# Reading a minibinder interface, swap by swap

The starting design was a 91-residue helical minibinder against tRNA-2-methylthio-N(6)-dimethylallyladenosine synthase from Bacillales, possibly just one domain of the enzyme. All structures and binding outcomes here were computed, and none was measured.

Target sequence: MKDNVPMDVKKERLARLNALVNEISAKKNLDYQDQIVEVLVEGESKKNPEVLAGRTRTNRLVNFKAPKSLIGKIVFVKVTEAKTWSLTGELVEMAEVKGL

Starting binder: PSSEEERREIERMLRKYLRKAKQLARRLKARGLDDLSEVREVLSMFDQLKPNAEEMLEGGADDVSDDFLKRFMRVAFDAADMFEEMLRRHQ

The binder laid its second and third helices along a target helix. Binder M45, L49, F72 and V75 covered a hydrophobic strip made by target L14, L17 and V21. At one end, binder E41, D78 and D81 formed salt bridges with target K11, R13 and K10, respectively. At the other, binder N52 and E55 hydrogen-bonded to the target's T84–S86 loop, while M56, V64, F68 and F72 gathered around the target's W85.

Every swap below is in the binder, and each variant was built on and compared with the running best.

## 1. E38->M, L49->I, E58->D, F72->M

This set was predicted to be very harmful. No reliable docked structure emerged, leaving only the old contacts to go on. E38 and E58 had been peripheral, whereas L49 (helix 2) and F72 (helix 3) met over target L17. Reshaping both may have spoiled that hydrophobic fit.

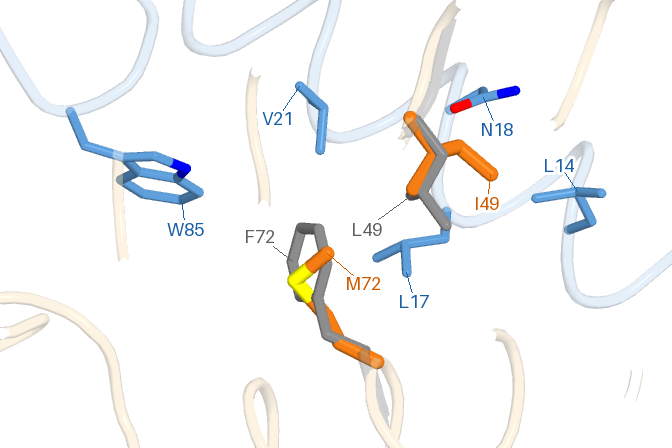
L49->I and F72->M laid onto the earlier pose near target L14, L17 and W85, with old side chains gray, new ones orange and target residues blue. Only one of the repeated predictions is pictured each time, with dashes for its possible hydrogen bonds; the text follows the consensus of the predictions, so the two can differ.

## 2. V64->M

The swap was predicted to be harmless but no improvement, and was not kept. In the loop between helices 2 and 3, methionine touched target W85 just as valine had. Binder A61 also reached W85 and D63 paired with target K28, without evident benefit.

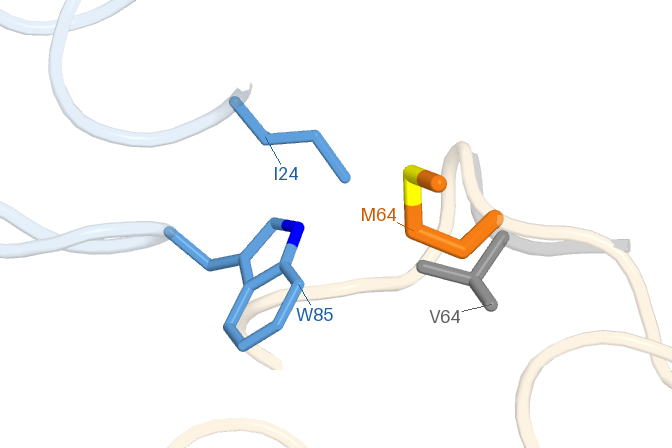
V64->M beside target I24 and W85.

## 3. E41->G, E55->K, E85->L

The variant underperformed badly in silico and could not be placed with confidence. In helix 2, glycine removed the acid that had paired with target K11, and lysine could not accept the hydrogen bonds E55 had taken from the W85 loop. Either loss could have mattered; E85 had only grazed target M7.

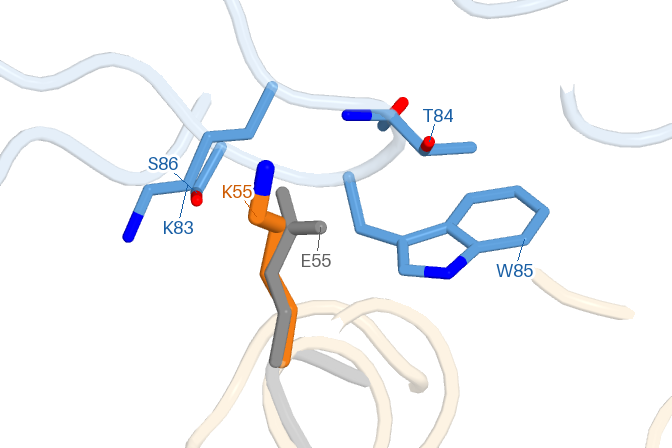
E55->K laid onto the earlier pose, with target K83, T84, W85 and S86.

## 4. F46->T, L49->G, D78->T

The modelled interaction got much weaker, and again the pose was uncertain. Glycine stripped away the side chain covering target L14 and L17 and probably destabilized helix 2. Threonine at 78 gave up the charge that had paired with target R13. F46 had hardly touched the target.

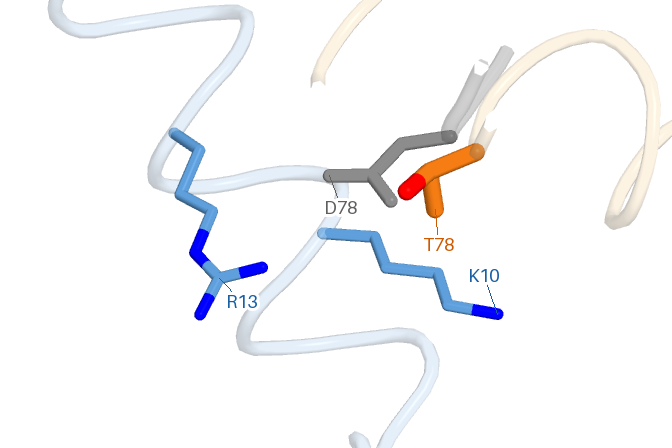
D78->T laid onto the earlier pose near target K10 and R13.

## 5. L49->W

The modelled interaction was essentially unchanged, so the starting design remained the running best. Tryptophan rested on the same target residues as leucine, L14 and L17. The site apparently had room for a large aromatic ring, though bulk alone earned nothing.

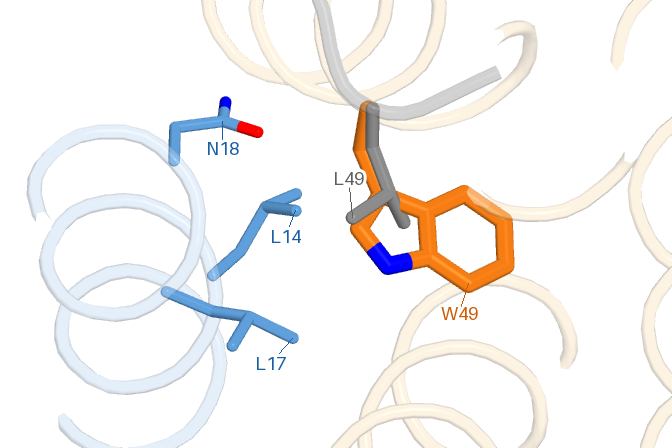
L49->W with target L14, L17 and N18.

## 6. M45->Q, L49->F, G59->A, R71->E

This combination outperformed the start in silico and became the running best. In helix 2, Q45 left target K11 but stayed on L14 and A15, and its amide added a hydrogen bond to N18. F49 covered L14 and L17 as leucine had. A59 retained the backbone hydrogen bond to target R55, while its new methyl group reached target L61 and W85. In helix 3, E71 lay against L17 like the arginine before it.

The extra polar bond and packing plausibly outweighed the losses, which included salt bridges from binder E41 and D62. No swap can be credited individually.

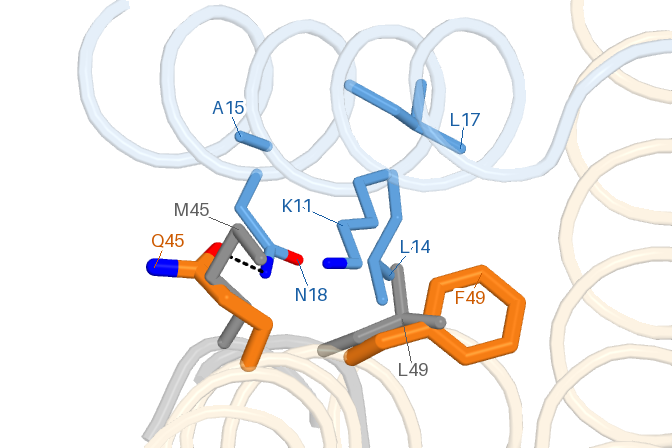
M45->Q and L49->F along target K11, L14, A15, L17 and N18.

## 7. E9->R, F68->L, K70->R

These swaps were predicted to be helpful, and all were carried forward. Positions 9 (helix 1) and 70 (helix 3) had no consistent target contact before or after. F68 had been lying on target L17, L20 and I24, whereas the smaller leucine sat against W85. Binder N52 gained hydrogen bonds to target T84 and W85, and binder A61 touched W85. A better fit around that tryptophan is a reasonable guess, though the distant swaps may have contributed.

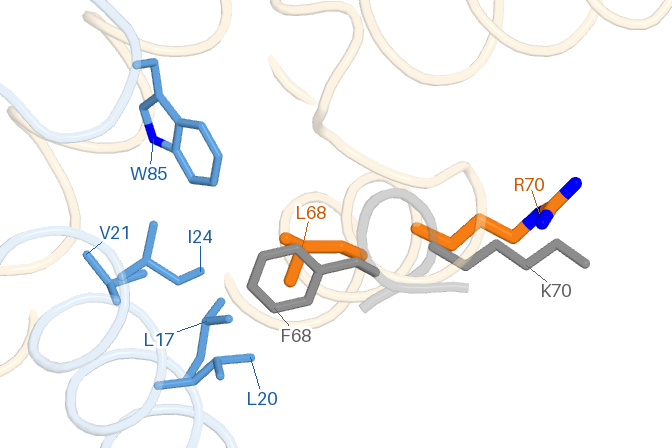
F68->L and K70->R, with target L17, L20, V21, I24 and W85.

## 8. Q48->R, F49->Y, N52->D, F72->L

The modelled interaction got weaker. R48 lost glutamine's hydrogen bond to target N22. D52, whose side chain cannot donate a hydrogen bond as asparagine's can, lost the one to T84. L72 held L17 but no longer reached V21 or W85. Y49 kept its hydrophobic contacts and added a backbone hydrogen bond to N18, apparently too little compensation.

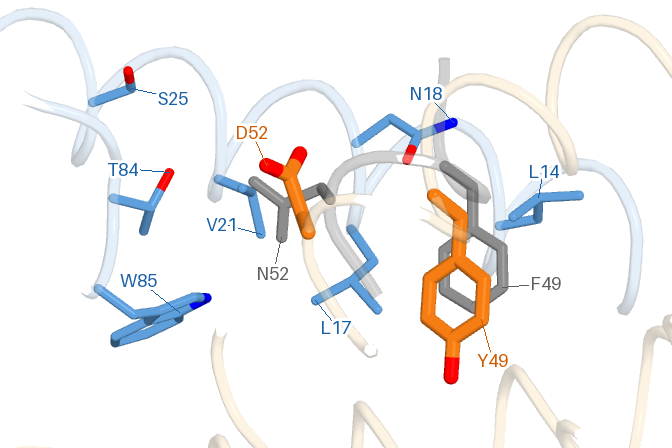
N52->D and F49->Y, with target L14, N18, V21, T84 and W85.

## 9. E55->T

This single swap was predicted to be harmful. From helix 2, glutamate had reached the backbone of target T84, W85 and S86, as well as the S86 hydroxyl. Threonine merely brushed W85, and binder N52 lost its bond to T84 too. The loop seems to need a long side chain ending in good hydrogen-bond acceptors.

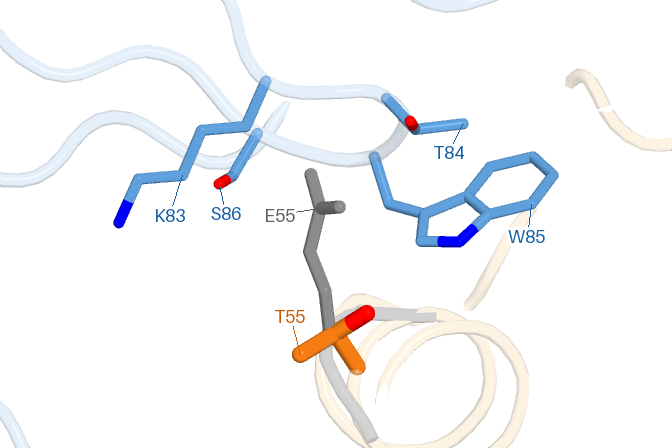
E55->T facing target K83, T84, W85 and S86.

## 10. F46->R, M56->L, E58->Y, D63->K

The variant fell far behind the running best in silico, with no trustworthy pose. Loop residue D63 had paired with target K28 and R60, so lysine there would probably be repelled. Branched leucine might also fit target W85 less well than flexible M56 did. F46 and E58 had made only glancing contacts.

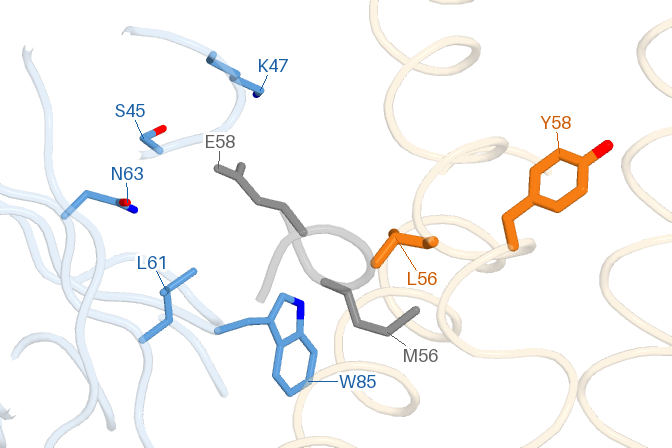
E58->Y and M56->L laid onto the earlier pose near target K47, L61 and W85.

## 11. F46->T, E55->S, D62->E, D78->N

Together these made the modelled interaction much weaker. Serine lost E55's hydrogen bonds to the W85 loop, echoing the threonine result. E62 dropped the hydrogen bond to target N59, and neutral N78 reduced the R13 salt bridge to a hydrogen bond. Position 46 stayed marginal, so the polar losses look the likelier cause.

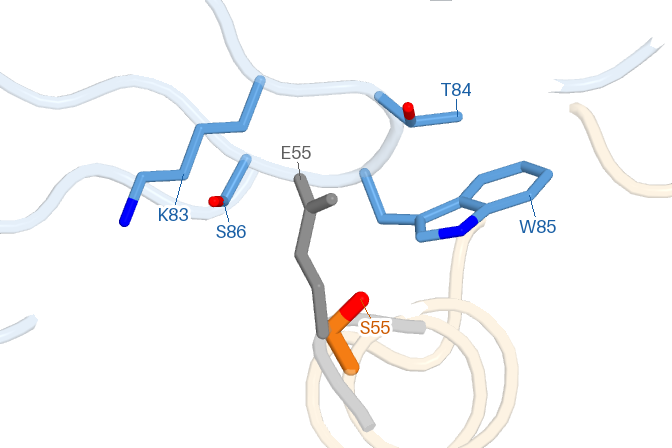
E55->S beside target K83, T84, W85 and S86.

## 12. M56->F, E71->K, V75->L

A large loss in binding was predicted. F56 still touched target W85, and L75 still met R13, L14 and L17, but K71 came away from L17. Binder Q48 and D63 lost their links to target N22 and K28. Bulkier side chains may have shifted the helices, but the contacts do not fully explain so large a drop.

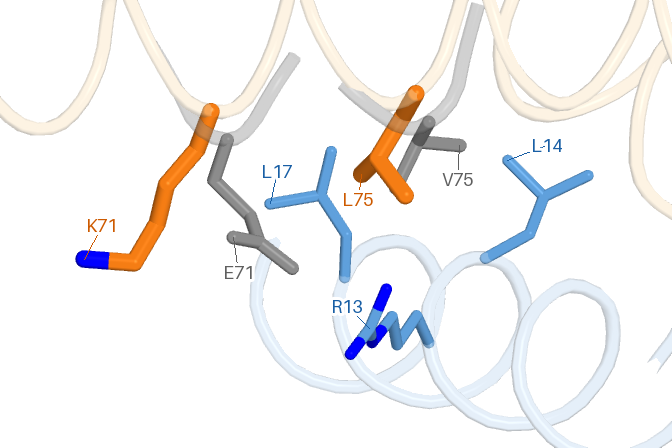
V75->L and E71->K near target R13, L14 and L17.

## 13. F49->Y, L68->K, E71->A, E85->Q

This variant underperformed in silico. Y49 again added a backbone hydrogen bond to target N18, and Q85 stayed on M7. In helix 3, K68 left target W85 for L20 and I24, and A71 scarcely reached L17. Binder N52 and A61 also lost packing against W85, suggesting that a charge at 68 disturbed this hydrophobic corner.

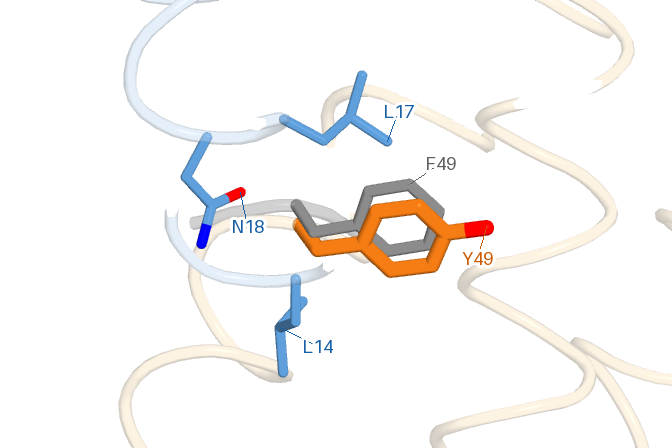
F49->Y with target L14, L17 and N18.

## 14. R74->L

The modelled interaction got stronger, making this the new running best. In helix 3, R74 had lain against target R13, putting like charges close together. Leucine kept the contact without the charge. Relief of that repulsion is the likely explanation, since the gain came even as binder N52 and E71 lost packing on target W85 and L17.

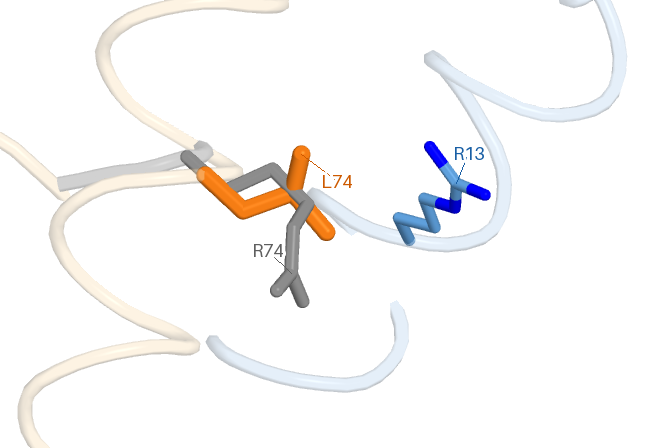
R74->L next to target R13.

## 15. F49->W, G60->D, F72->S, L74->W

The set was predicted to be strongly harmful. Serine gave up F72's span across target L17, V21 and W85, probably leaving a hollow. W74 lost contact with R13, and D60, in place of a flexible loop glycine, only skimmed target K46 and R55. W49 kept L14 and L17 and added N18. Tryptophan had been tolerated there in variant 5, so it is a less likely culprit.

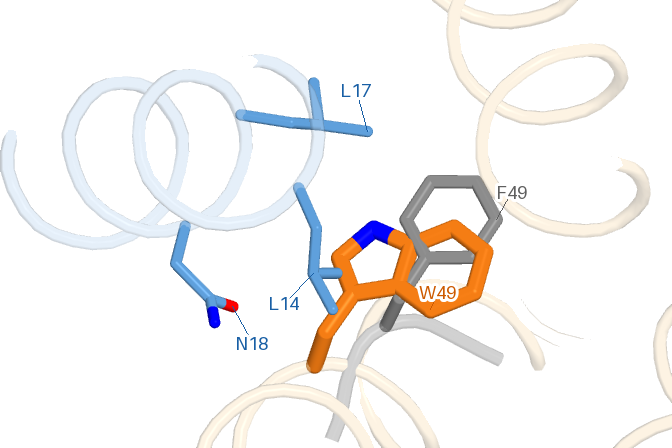
F49->W against target L14, L17 and N18.

## 16. M56->H, D63->E, E71->D

In silico, this underperformed by a wide margin. The more polar H56 touched target V21 instead of W85, and binder N52 lost its hydrogen bonds to T84 and W85. E63 kept its charge yet lost the salt bridges to target K28 and R60, hinting that geometry mattered too. Position 71 remained at the fringe.

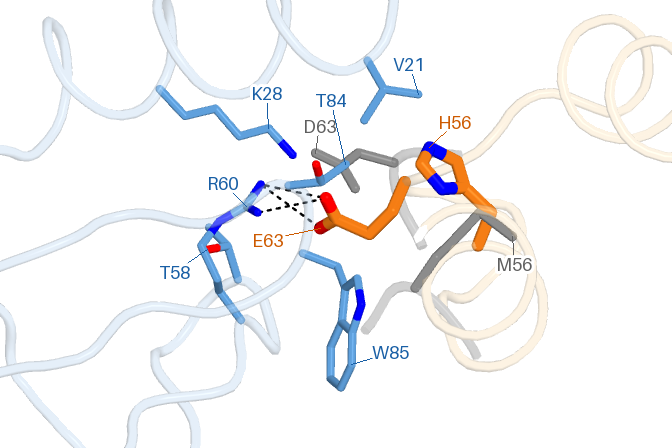
D63->E and M56->H, with target V21, K28, R60 and W85.

## 17. F46->M, Q48->T, E55->H, L74->Y

The modelled interaction weakened sharply. M46 made firmer contact with target L14, but the short T48 lost the hydrogen bonds to N18 and N22. H55 kept a bond to S86 while losing those to the loop backbone, and Y74 left R13 for target M1. The added packing apparently could not replace the polar network.

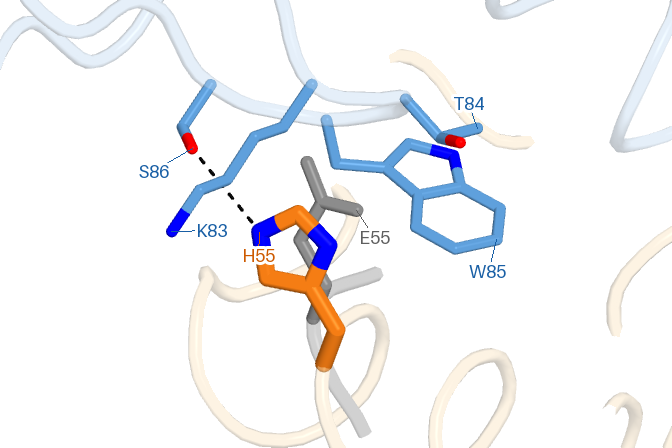
E55->H at target K83, T84, W85 and S86.

## 18. Q45->Y, N52->R, A61->W

Predicted binding dropped steeply. Y45 reached target K11 but lost glutamine's extra hydrogen bond to N18. R52 lay on V21 and W85 without asparagine's bonds to T84 and W85. From the binder's loop, W61 made new contacts with V21, I24 and W85. Here too, trading hydrogen bonds for bulk seems to have been costly.

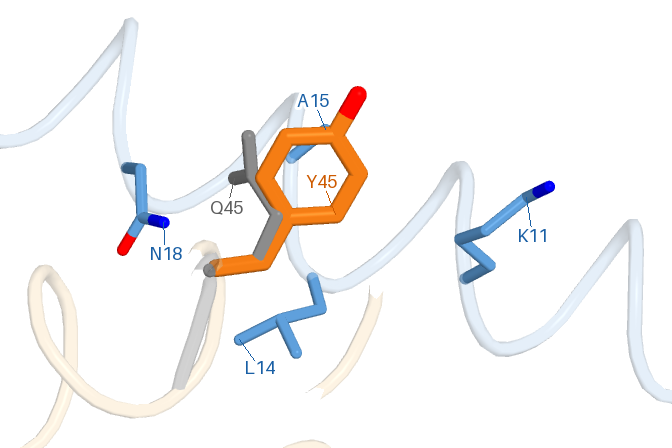
Q45->Y near target K11, L14, A15 and N18, with the old binder laid onto the new pose.

## 19. Q45->N, Q48->N, E55->D, D78->P

These swaps were predicted to be very harmful. The shorter amides at 45 and 48 lost most of the hydrogen bonding to target N18 and N22. D55 paired with target K47 instead of the W85 loop. Proline lost the R13 salt bridge and may have distorted helix 3. Keeping a functional group evidently did not ensure the same reach.

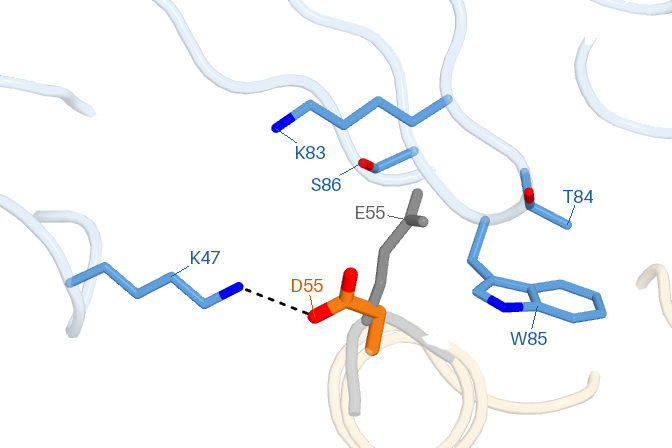
E55->D with target K47, K83, T84, W85 and S86.

## What the target wants from a binder

The overall best was variant 14, which far outperformed the start in silico and had a confidently predicted interface. It carried E9->R, M45->Q, L49->F, G59->A, F68->L, K70->R, R71->E and R74->L.

Final binder: PSSEEERRRIERMLRKYLRKAKQLARRLKARGLDDLSEVREVLSQFDQFKPNAEEMLEAGADDVSDDLLREFMLVAFDAADMFEEMLRRHQ

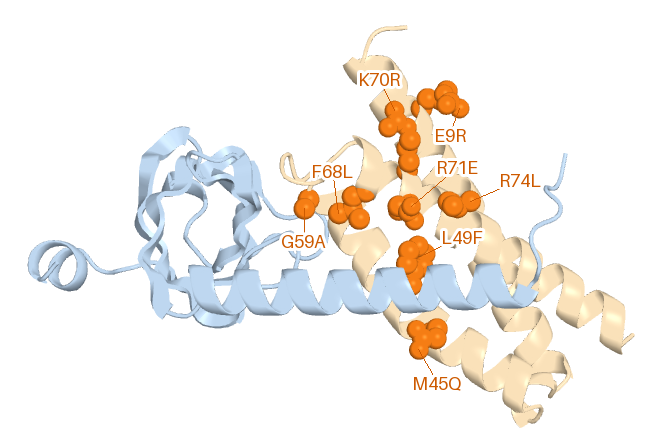
The final complex, with the target pale blue, the binder pale orange and side chains that differ from the start as orange spheres.

The predictions favor a hydrophobic center, with binder F49, F72 and V75 over target L14, L17 and V21, and binder M56, A59, V64 and L68 around target W85. Positions 49 and 64 tolerated larger nonpolar side chains.

Around that center, they favor polar groups with the right reach: binder E55 and N52 for the target's T84–S86 loop, and Q45 and Q48 for target N18 and N22. Binder acids suit the target's basic patches, with D63 facing K28 and R60, D78 facing R13 and D81 facing K10. Position 74 did better with leucine than with arginine.

Single swaps give the firmest warnings, against threonine at 55 and against arginine at 74, where it crowds target R13. The combined variants also argue, less directly, against shrinking F72, shortening the glutamines, putting a positive charge at 63 or 68, and placing glycine or proline within the contact helices.